Mutating a helical minibinder against sarcosine oxidase subunit gamma

The target, a bacterial sarcosine oxidase subunit gamma, has the sequence: MTVDLREIALPRQVDLRVDPIAPAATRIGELLGTPLPVVPNTGSEAVLWLGPDEWLVFGASEDQLRTALGDTPGSVVDVSANRVVYELSGPDARDVLEQGCAIDLHPRAFGPGRCAQTMLARANVILHQVDAAPTYRLLVRPSFAGYLTSWLRDAMSAAG

The starting design, a minibinder of 64 residues, has the sequence: MRRRRRRRRRELVEETLEESKRQVEYYEKAVEEYAKQGSKKVYDLKVMLLWYREKMESALRVLR

The predicted pose of the binder on its target:
Amino acid sequence: MTVDLREIALPRQVDLRVDPIAPAATRIGELLGTPLPVVPNTGSEAVLWLGPDEWLVFGASEDQLRTALGDTPGSVVDVSANRVVYELSGPDARDVLEQGCAIDLHPRAFGPGRCAQTMLARANVILHQVDAAPTYRLLVRPSFAGYLTSWLRDAMSAAG
Amino acid sequence: MRRRRRRRRRELVEETLEESKRQVEYYEKAVEEYAKQGSKKVYDLKVMLLWYREKMESALRVLR
């Protein structure tokens, strides 16, 4: 089995809520170098869609986002401590996830740029496919990190 | 271990399917109600409805 699991650090994680059709949403997209995604379950390395008016933003500070939000109703909250991030990558990574992930991971249903708030075994995760290698990122609450990594390593060792 | 994990995954997916069906029903009714009021909230509700329909279809594909 060819698959690698590692913990990674993202610069920061900021929860953003804003009306996606407000001018502030456009300013925030310009700040990030990419529009805020409005198609459910899509994202990039800069930002993930979490809901109709909610995103998880990487690489921009709370202060930068609050400035771009201005007087527009919404919220900006630094949640960097809320989730640990793991990368699962390699030719067998999908097979590992398919042993316990609650969504269809077939490439026609889930590919690069897709993200989902879902479950892997008993852990709630944000799952993001970064590339077609494939590389997946799993964002998980710290209290479930030990459970999740133990489950993943067991699934990786099963040779199948 | 892999068969045990796949059986447990199927159980999780079945639970997800049933929850998604309930949410689709809820959001279908909410969209209808807020549309009667002319509320701008109907847009957000339609996005949630789309999201839960995709979750339902995802679960169905796994269970086939």
């Amino acid at each position: 089995m060819t698959v690698d699991l590692r913990e990674i650090a993202l610069p920061r994680q900021v929860d953003l809520r804003v009306d996606p059709i407000a001018p502030a949403a456009t300013r925030i997209g310009e700040l990030l170098g990419t529009p805020l995604p409005v198609v459910p379950n899509t994202g990039s390395e800069a930002v993930l869609w979490l809901g109709p008016d909610e995103w998880l933003v990487f690489g921009a500070s709370e202060d930068q986002l609050r400035t771009a939000l201005g007087d527009t109703p919404g919220s900006v909250v630094d949640v960097s401590a809320n989730r640990v991030v793991y990368e699962l990558s390699g030719p067998d990574a999908r097979d590992v996830l398919e042993q316990g992930c609650a969504i269809d991971l077939h490439p026609r249903a889930f590919g690069p740029g897709r993200c989902a708030q879902t479950m892997l075994a008993r852990a709630n995760v944000i799952l993001h496919q970064v590339d077609a290698a494939p590389t997946y990122r799993l964002l998980v609450r710290p209290s479930f990190a030990g459970y999740l990594t133990s489950w993943l390593r067991d699934a990786m060792s099963a040779a199948g | 271990m892999r068969r045990r994990r796949r059986r447990r995954r199927r159980e999780l997916v079945e639970e997800t399917l049933e929850e998604s069906k309930r949410q689709v029903e809820y959001y279908e009714k909410a969209v209808e109600e807020y549309a009667k009021q002319g509320s701008k909230k109907v847009y957000d509700l339609k996005v949630m409805l789309l999201w839960y329909r995709e979750k339902m279809e995802s679960a169905l594909r796994v269970l086939r």

The site has two neighbouring regions. The binder's first helix lies against the target's Glu98 to Ile103, Met119, and the helix bearing Trp151 and Asp154. Its second helix runs past the target's Pro52, Trp49, Asn41, Arg114 and Asp104, a mixture of rings and polar side chains. Every structure and binding outcome described here is inferred by computation, and none has been measured.

The first trial is Val13Asn, and the modelled interface deteriorates. In the starting design, Val13 of the first helix rests against the target's Ala102. The variant cannot be placed reliably on the target, so its contacts are unknown. A polar amide is probably a poor partner for alanine's methyl group.

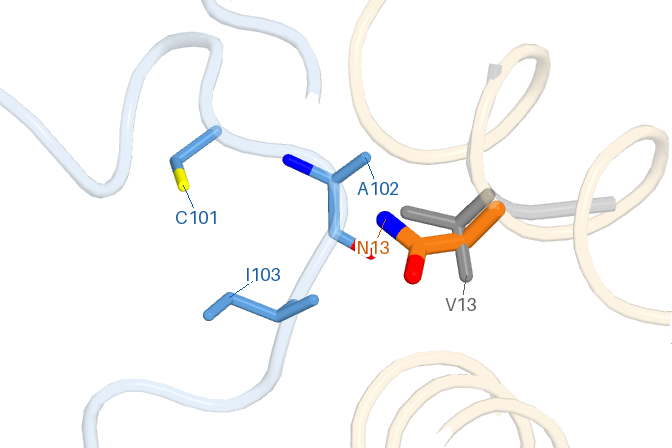
Val13Asn overlaid on the earlier pose near target Ala102, with the old side chain gray, the new one orange and target residues blue. Throughout, dashed lines are the polar contacts of just the one model drawn; some don't hold up in repeat predictions, and the text doesn't count them.

With Arg2Ser/Arg5His, in trial 2, predicted affinity decreases. Binder Arg2 only grazes the target, but Arg5 forms a hydrogen bond to target Gln99 and a salt bridge to Asp154, while lying against Trp151 and Ala155. No dependable pose emerges. Histidine, shorter and mostly uncharged, is the likelier cause, although the two mutations cannot be separated.

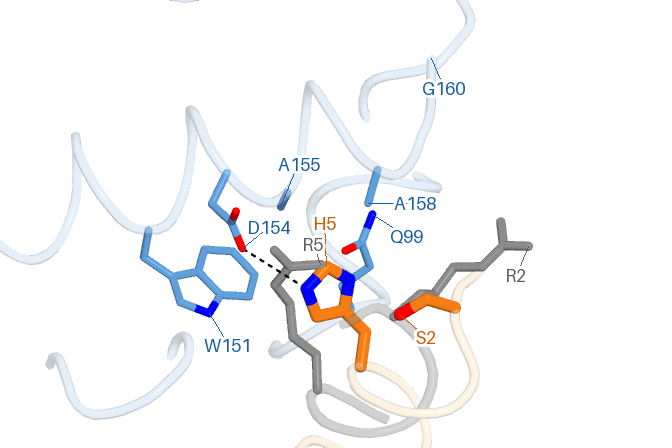
Arg2Ser/Arg5His with target Gln99, Trp151, Asp154 and Ala158.

Trial 3 brings Glu54Asp/Ser58Gly to the second helix, and the modelled interface deteriorates. Glu54 makes a salt bridge with target Arg114, and Ser58 a hydrogen bond to the backbone of target Asp104. Aspartate shortens the acid's reach, while glycine removes the hydroxyl and tends to loosen helices. Either could explain the variant's uncertain placement.

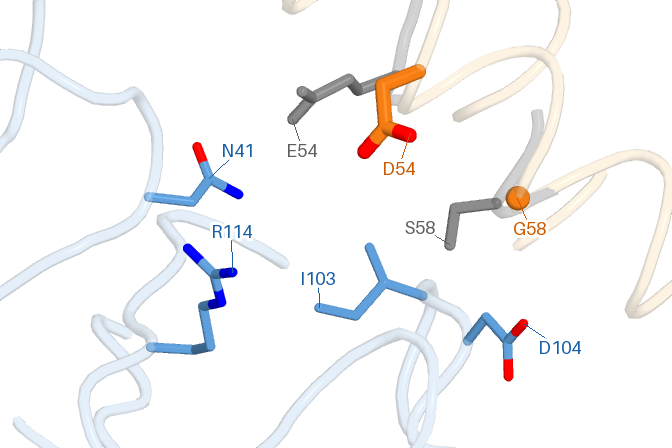
Glu54Asp/Ser58Gly with target Asp104 and Arg114.

Leu50Lys, in trial 4, decreases predicted affinity. Leu50 of the second helix has no consistent contact with the target at this stage, and the variant's position is unresolved, so the contacts do not explain the result.

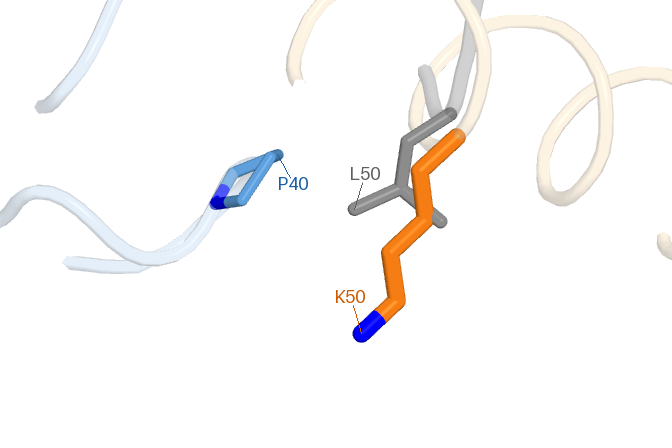
Leu50Lys beside target Pro40.

In trial 5, Arg5Lys, the modelled interface deteriorates and no reliable arrangement is found. Lysine keeps the positive charge, which suggests that charge alone is insufficient. Arginine's longer side chain ends in a flat guanidinium group that can donate hydrogen bonds in several directions, a plausible fit for reaching target Gln99 and Asp154 together.

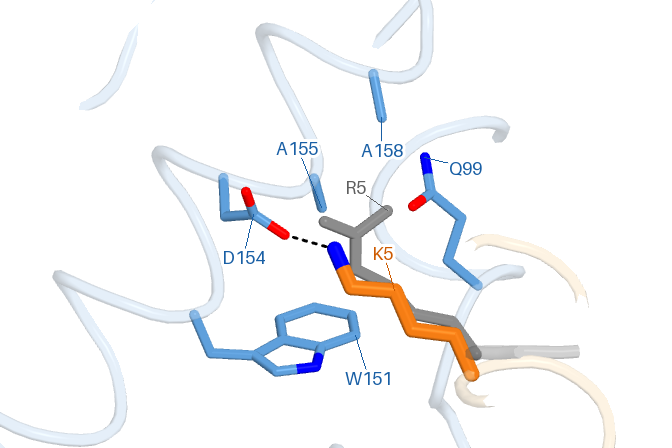
Arg5Lys with target Gln99, Trp151 and Asp154.

Trial 6 combines Val13Ala/Leu50Val, and predicted affinity decreases. Both side chains shrink, but of the original pair only Val13 consistently touches the target, at Ala102. Alanine may be too small to maintain that contact. Without a trustworthy pose or separate variants, however, Leu50Val cannot be excluded as the cause.

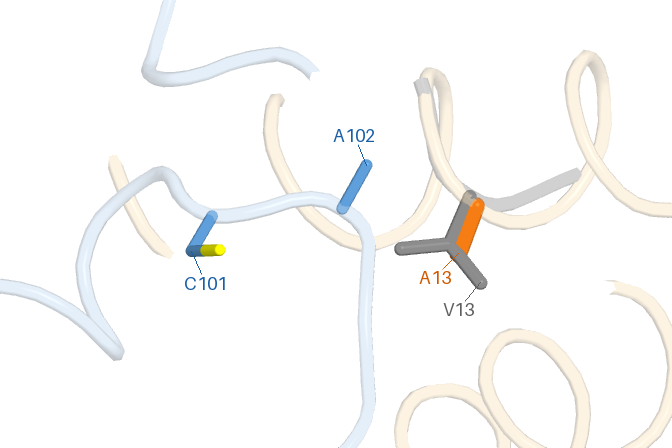
Val13Ala overlaid on the earlier pose near target Cys101 and Ala102.

Trial 7 is Trp51His, and the modelled interface improves greatly. Trp51, in the second helix, lies against target Trp49 and hydrogen-bonds to Asn41. Histidine keeps both interactions and adds contact with target Pro40, which binder Leu50 now touches as well. The smaller ring probably lets the helix settle more snugly while still offering a nitrogen for hydrogen bonding. Trp51His is carried forward in the best design so far.

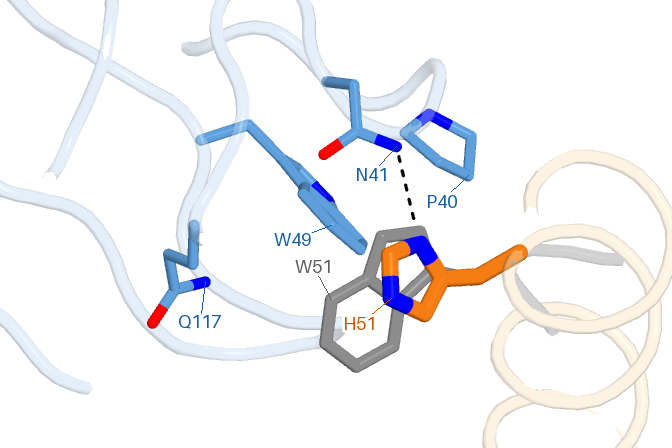
Trp51His with target Pro40, Asn41 and Trp49.

Predicted affinity decreases sharply in trial 8, Leu50Tyr/Arg61Trp. In the best design so far, Leu50 meets target Pro40 and Arg61 forms a salt bridge with target Asp104. The variant has no credible pose. Tryptophan is bulky and cannot pair with an acid through charge, but this trial alone cannot assign the loss to it.

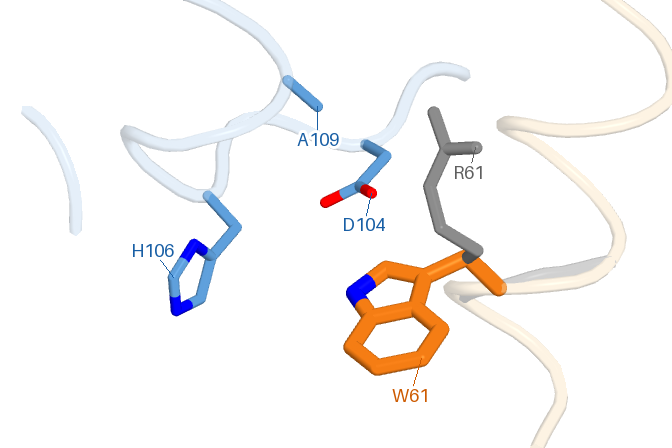
Arg61Trp overlaid on the earlier pose near target Asp104, His106 and Ala109.

Trial 9 makes the mutation Glu54Gln, and the modelled interface deteriorates severely, leaving the binder's placement uncertain. Glutamine has nearly the shape of glutamate but lacks its charge, so the salt bridge to target Arg114 is the likely loss. If the earlier aspartate also contributed to its variant's decline, this position needs both charge and length.

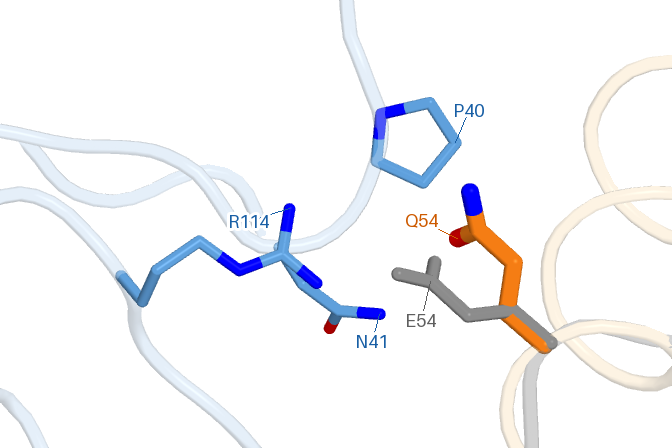
Glu54Gln overlaid on the earlier pose near target Asn41 and Arg114.

Asp44Tyr follows in trial 10, and predicted affinity increases greatly. Asp44, early in the second helix, touches target Pro52; tyrosine touches both Pro52 and Asp53. Aromatic rings fit well against proline, and removing the binder's acid may also relieve repulsion from target Asp53. The best design so far now carries Asp44Tyr/Trp51His.

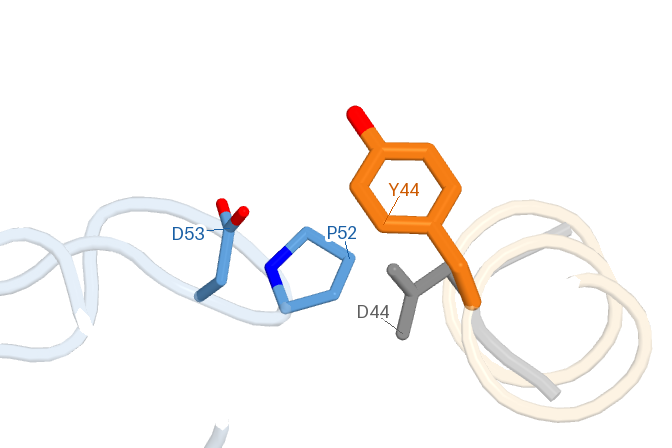
Asp44Tyr with target Pro52 and Asp53.

Trial 11 takes Leu50Tyr alone, and the modelled interface is essentially unchanged. Tyrosine meets target Pro40 just as leucine does, so either large side chain appears adequate, and leucine stays. This points to Arg61Trp as the cause of the loss in trial 8, with the caveat that the binder has since acquired Tyr44.

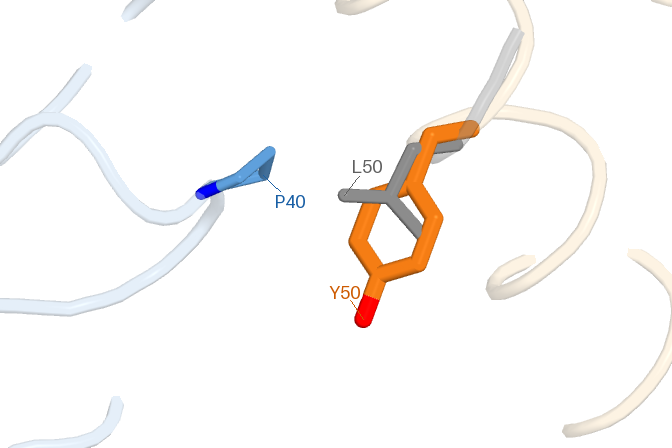
Leu50Tyr beside target Pro40.

With Arg6Gly, in trial 12, predicted affinity decreases steeply. Arg6 only brushes target Gln99. Glycine makes no lasting contact, although binder Leu12 gains one with target Ala121. These small differences hardly explain so large an effect. One possibility is that glycine destabilizes the first helix right beside Arg5.

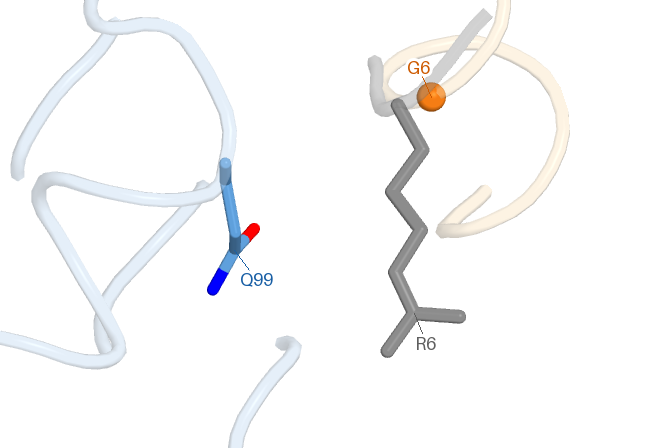
Arg6Gly near target Gln99.

In trial 13, Arg61Leu, the modelled interface deteriorates greatly, and the binder can no longer be positioned with confidence. Arg61, near the end of the second helix, both lies against target Asp104 and pairs with its charge. Leucine suits a helix but, like tryptophan, cannot make that salt bridge, which probably accounts for the loss.

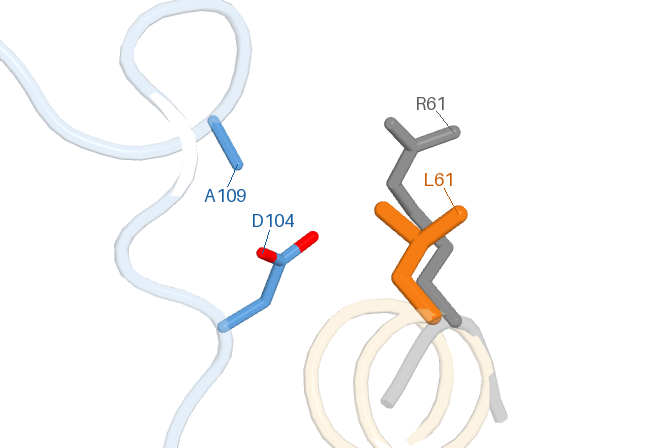
Arg61Leu overlaid on the earlier pose near target Asp104 and Ala109.

Trial 14 pairs Arg6Lys/Ser58Ala, and predicted affinity decreases sharply. The first mutation keeps the charge of a residue at the fringe of target Gln99. The second removes the hydroxyl that bonds to the backbone of target Asp104. That looks the more consequential change, but the pose is undetermined and the effects are mixed.

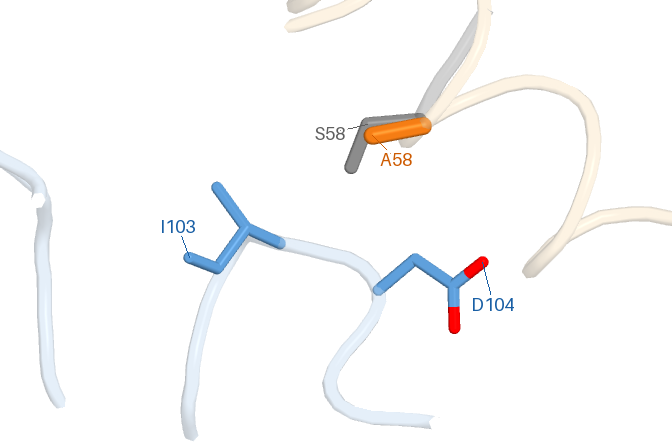
Ser58Ala from Arg6Lys/Ser58Ala, overlaid on the earlier pose near target Ile103 and Asp104.

Ser58Ala by itself is trial 15, and the modelled interface deteriorates severely, again without a dependable pose. This mutation is therefore enough to produce a large loss, and the effect of Arg6Lys remains unknown. Alanine favors helices and is close to serine in size, so the missing hydrogen bond to target Asp104 is the likely reason. Glycine lacks the same hydroxyl.

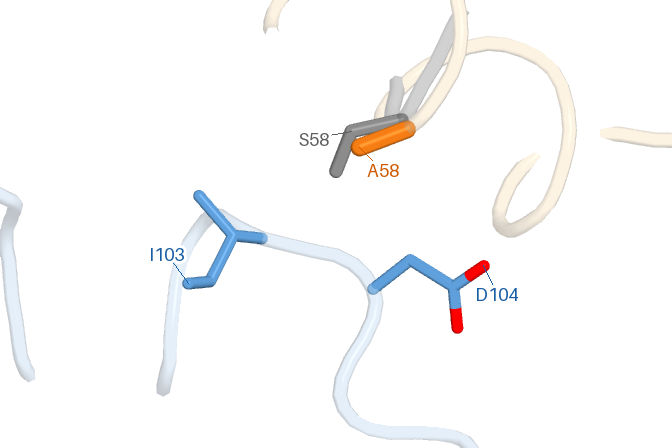
Ser58Ala alone, overlaid on the earlier pose near target Ile103 and Asp104.

Trial 16 returns to the first helix with Arg5Phe, and predicted affinity decreases greatly. Phenylalanine still touches target Gln99 and Ala155, but the hydrogen bond to Gln99, the salt bridge to Asp154 and the contact with Trp151 disappear. A nonpolar ring seems able to occupy some of arginine's space without satisfying its polar partners.

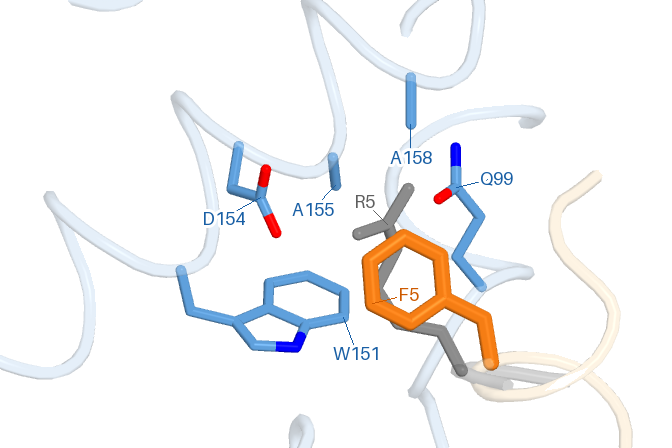
Arg5Phe with target Gln99, Trp151, Asp154 and Ala155.

For Arg5Leu, in trial 17, the modelled interface deteriorates sharply. Leucine only skims target Gln99 and Trp151 and makes neither of arginine's polar interactions. It appears to lack the reach as well as the chemistry that this position requires.

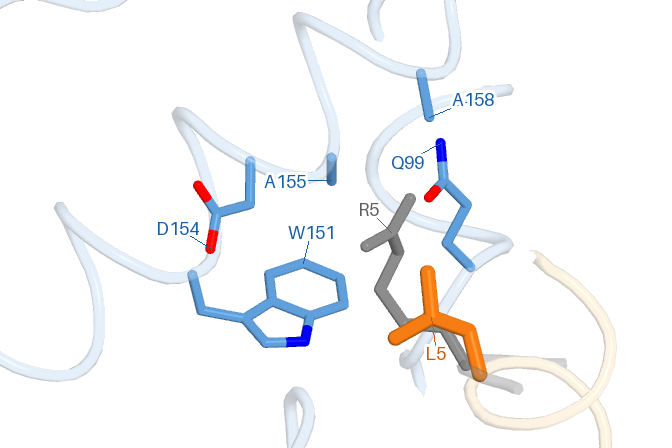
Arg5Leu with target Gln99, Trp151 and Asp154.

Trial 18 changes both helices with Arg8Tyr/Lys55Arg, and predicted affinity increases. Neither original residue holds a consistent contact in the best design so far. Tyr8 now lies against target Ala121 and Arg122, replacing a positive charge that sat near Arg122 in the starting design. Arg55 rests on target Ile103 and hydrogen-bonds to the backbone of Gln117, plausibly through its greater reach. Either mutation or both may supply the gain, and both are carried forward.

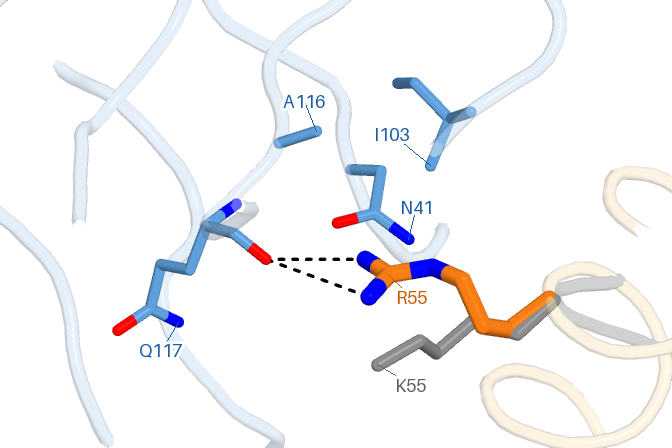
Lys55Arg with target Ile103, Ala116 and Gln117.

Arg5Met/Leu50Val is trial 19, and the modelled interface deteriorates. Methionine retains none of Arg5's steady contacts with the target, and valine only grazes target Pro40, while binder Leu12 picks up target Ala121. The decline agrees with the other replacements of Arg5, although the shorter side chain at position 50 may share responsibility.

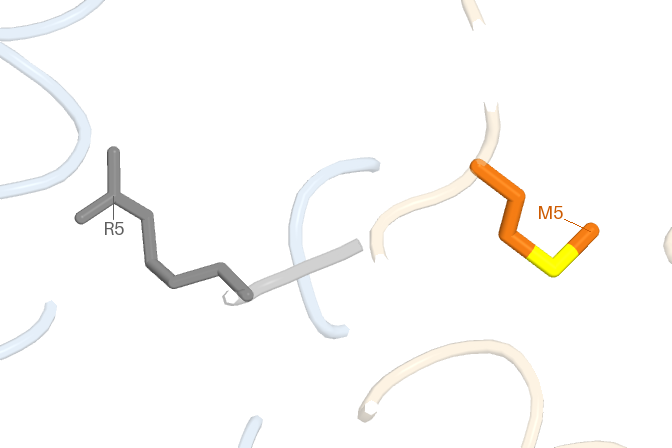
Arg5Met with the old binder overlaid on the new pose, and no target residue near enough to draw.

The best design overall is that of trial 18, carrying Arg8Tyr/Asp44Tyr/Trp51His/Lys55Arg. Its predicted affinity is far higher than that of the starting design, and its interface is modelled with confidence. Its sequence is: MRRRRRRYRRELVEETLEESKRQVEYYEKAVEEYAKQGSKKVYYLKVMLLHYRERMESALRVLR

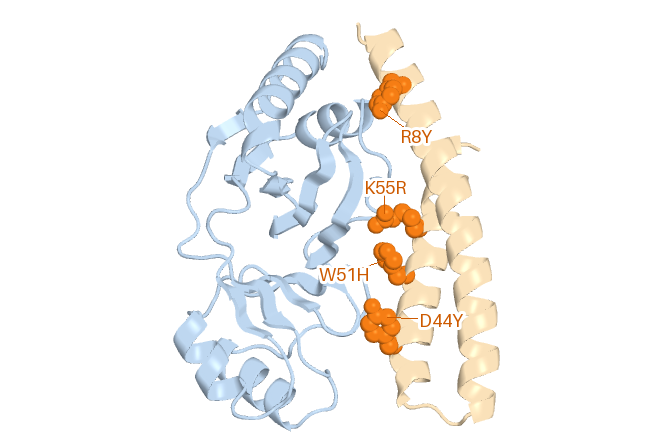
The final complex, with the target pale blue, the binder pale orange and the mutated side chains as orange spheres.

Against this target, the predictions favor precise polar anchors on both helices. Binder position 5 needs arginine to join target Gln99 and Asp154; lysine and nonpolar substitutes fall short. Position 54 favors glutamate opposite target Arg114, while serine at 58 and arginine at 61 hold the backbone and side chain of target Asp104. Binder Arg9 also hydrogen-bonds to the backbone of target Glu98, Cys101 and Ile103, although no trial tests it.

Around these anchors, the predictions favor side chains that fit closely. The largest computed gains come from histidine at 51, among target Pro40, Asn41 and Trp49, and tyrosine at 44, against target Pro52 and Asp53. Valine at 13 suits target Ala102, and leucine or tyrosine at 50 suits target Pro40. Tyrosine at 8 and arginine at 55 are supported as a pair. The changes to avoid are stripping an anchor of its charge or hydrogen-bonding group, putting asparagine at 13 or lysine at 50, and placing glycine at 6 in the first helix.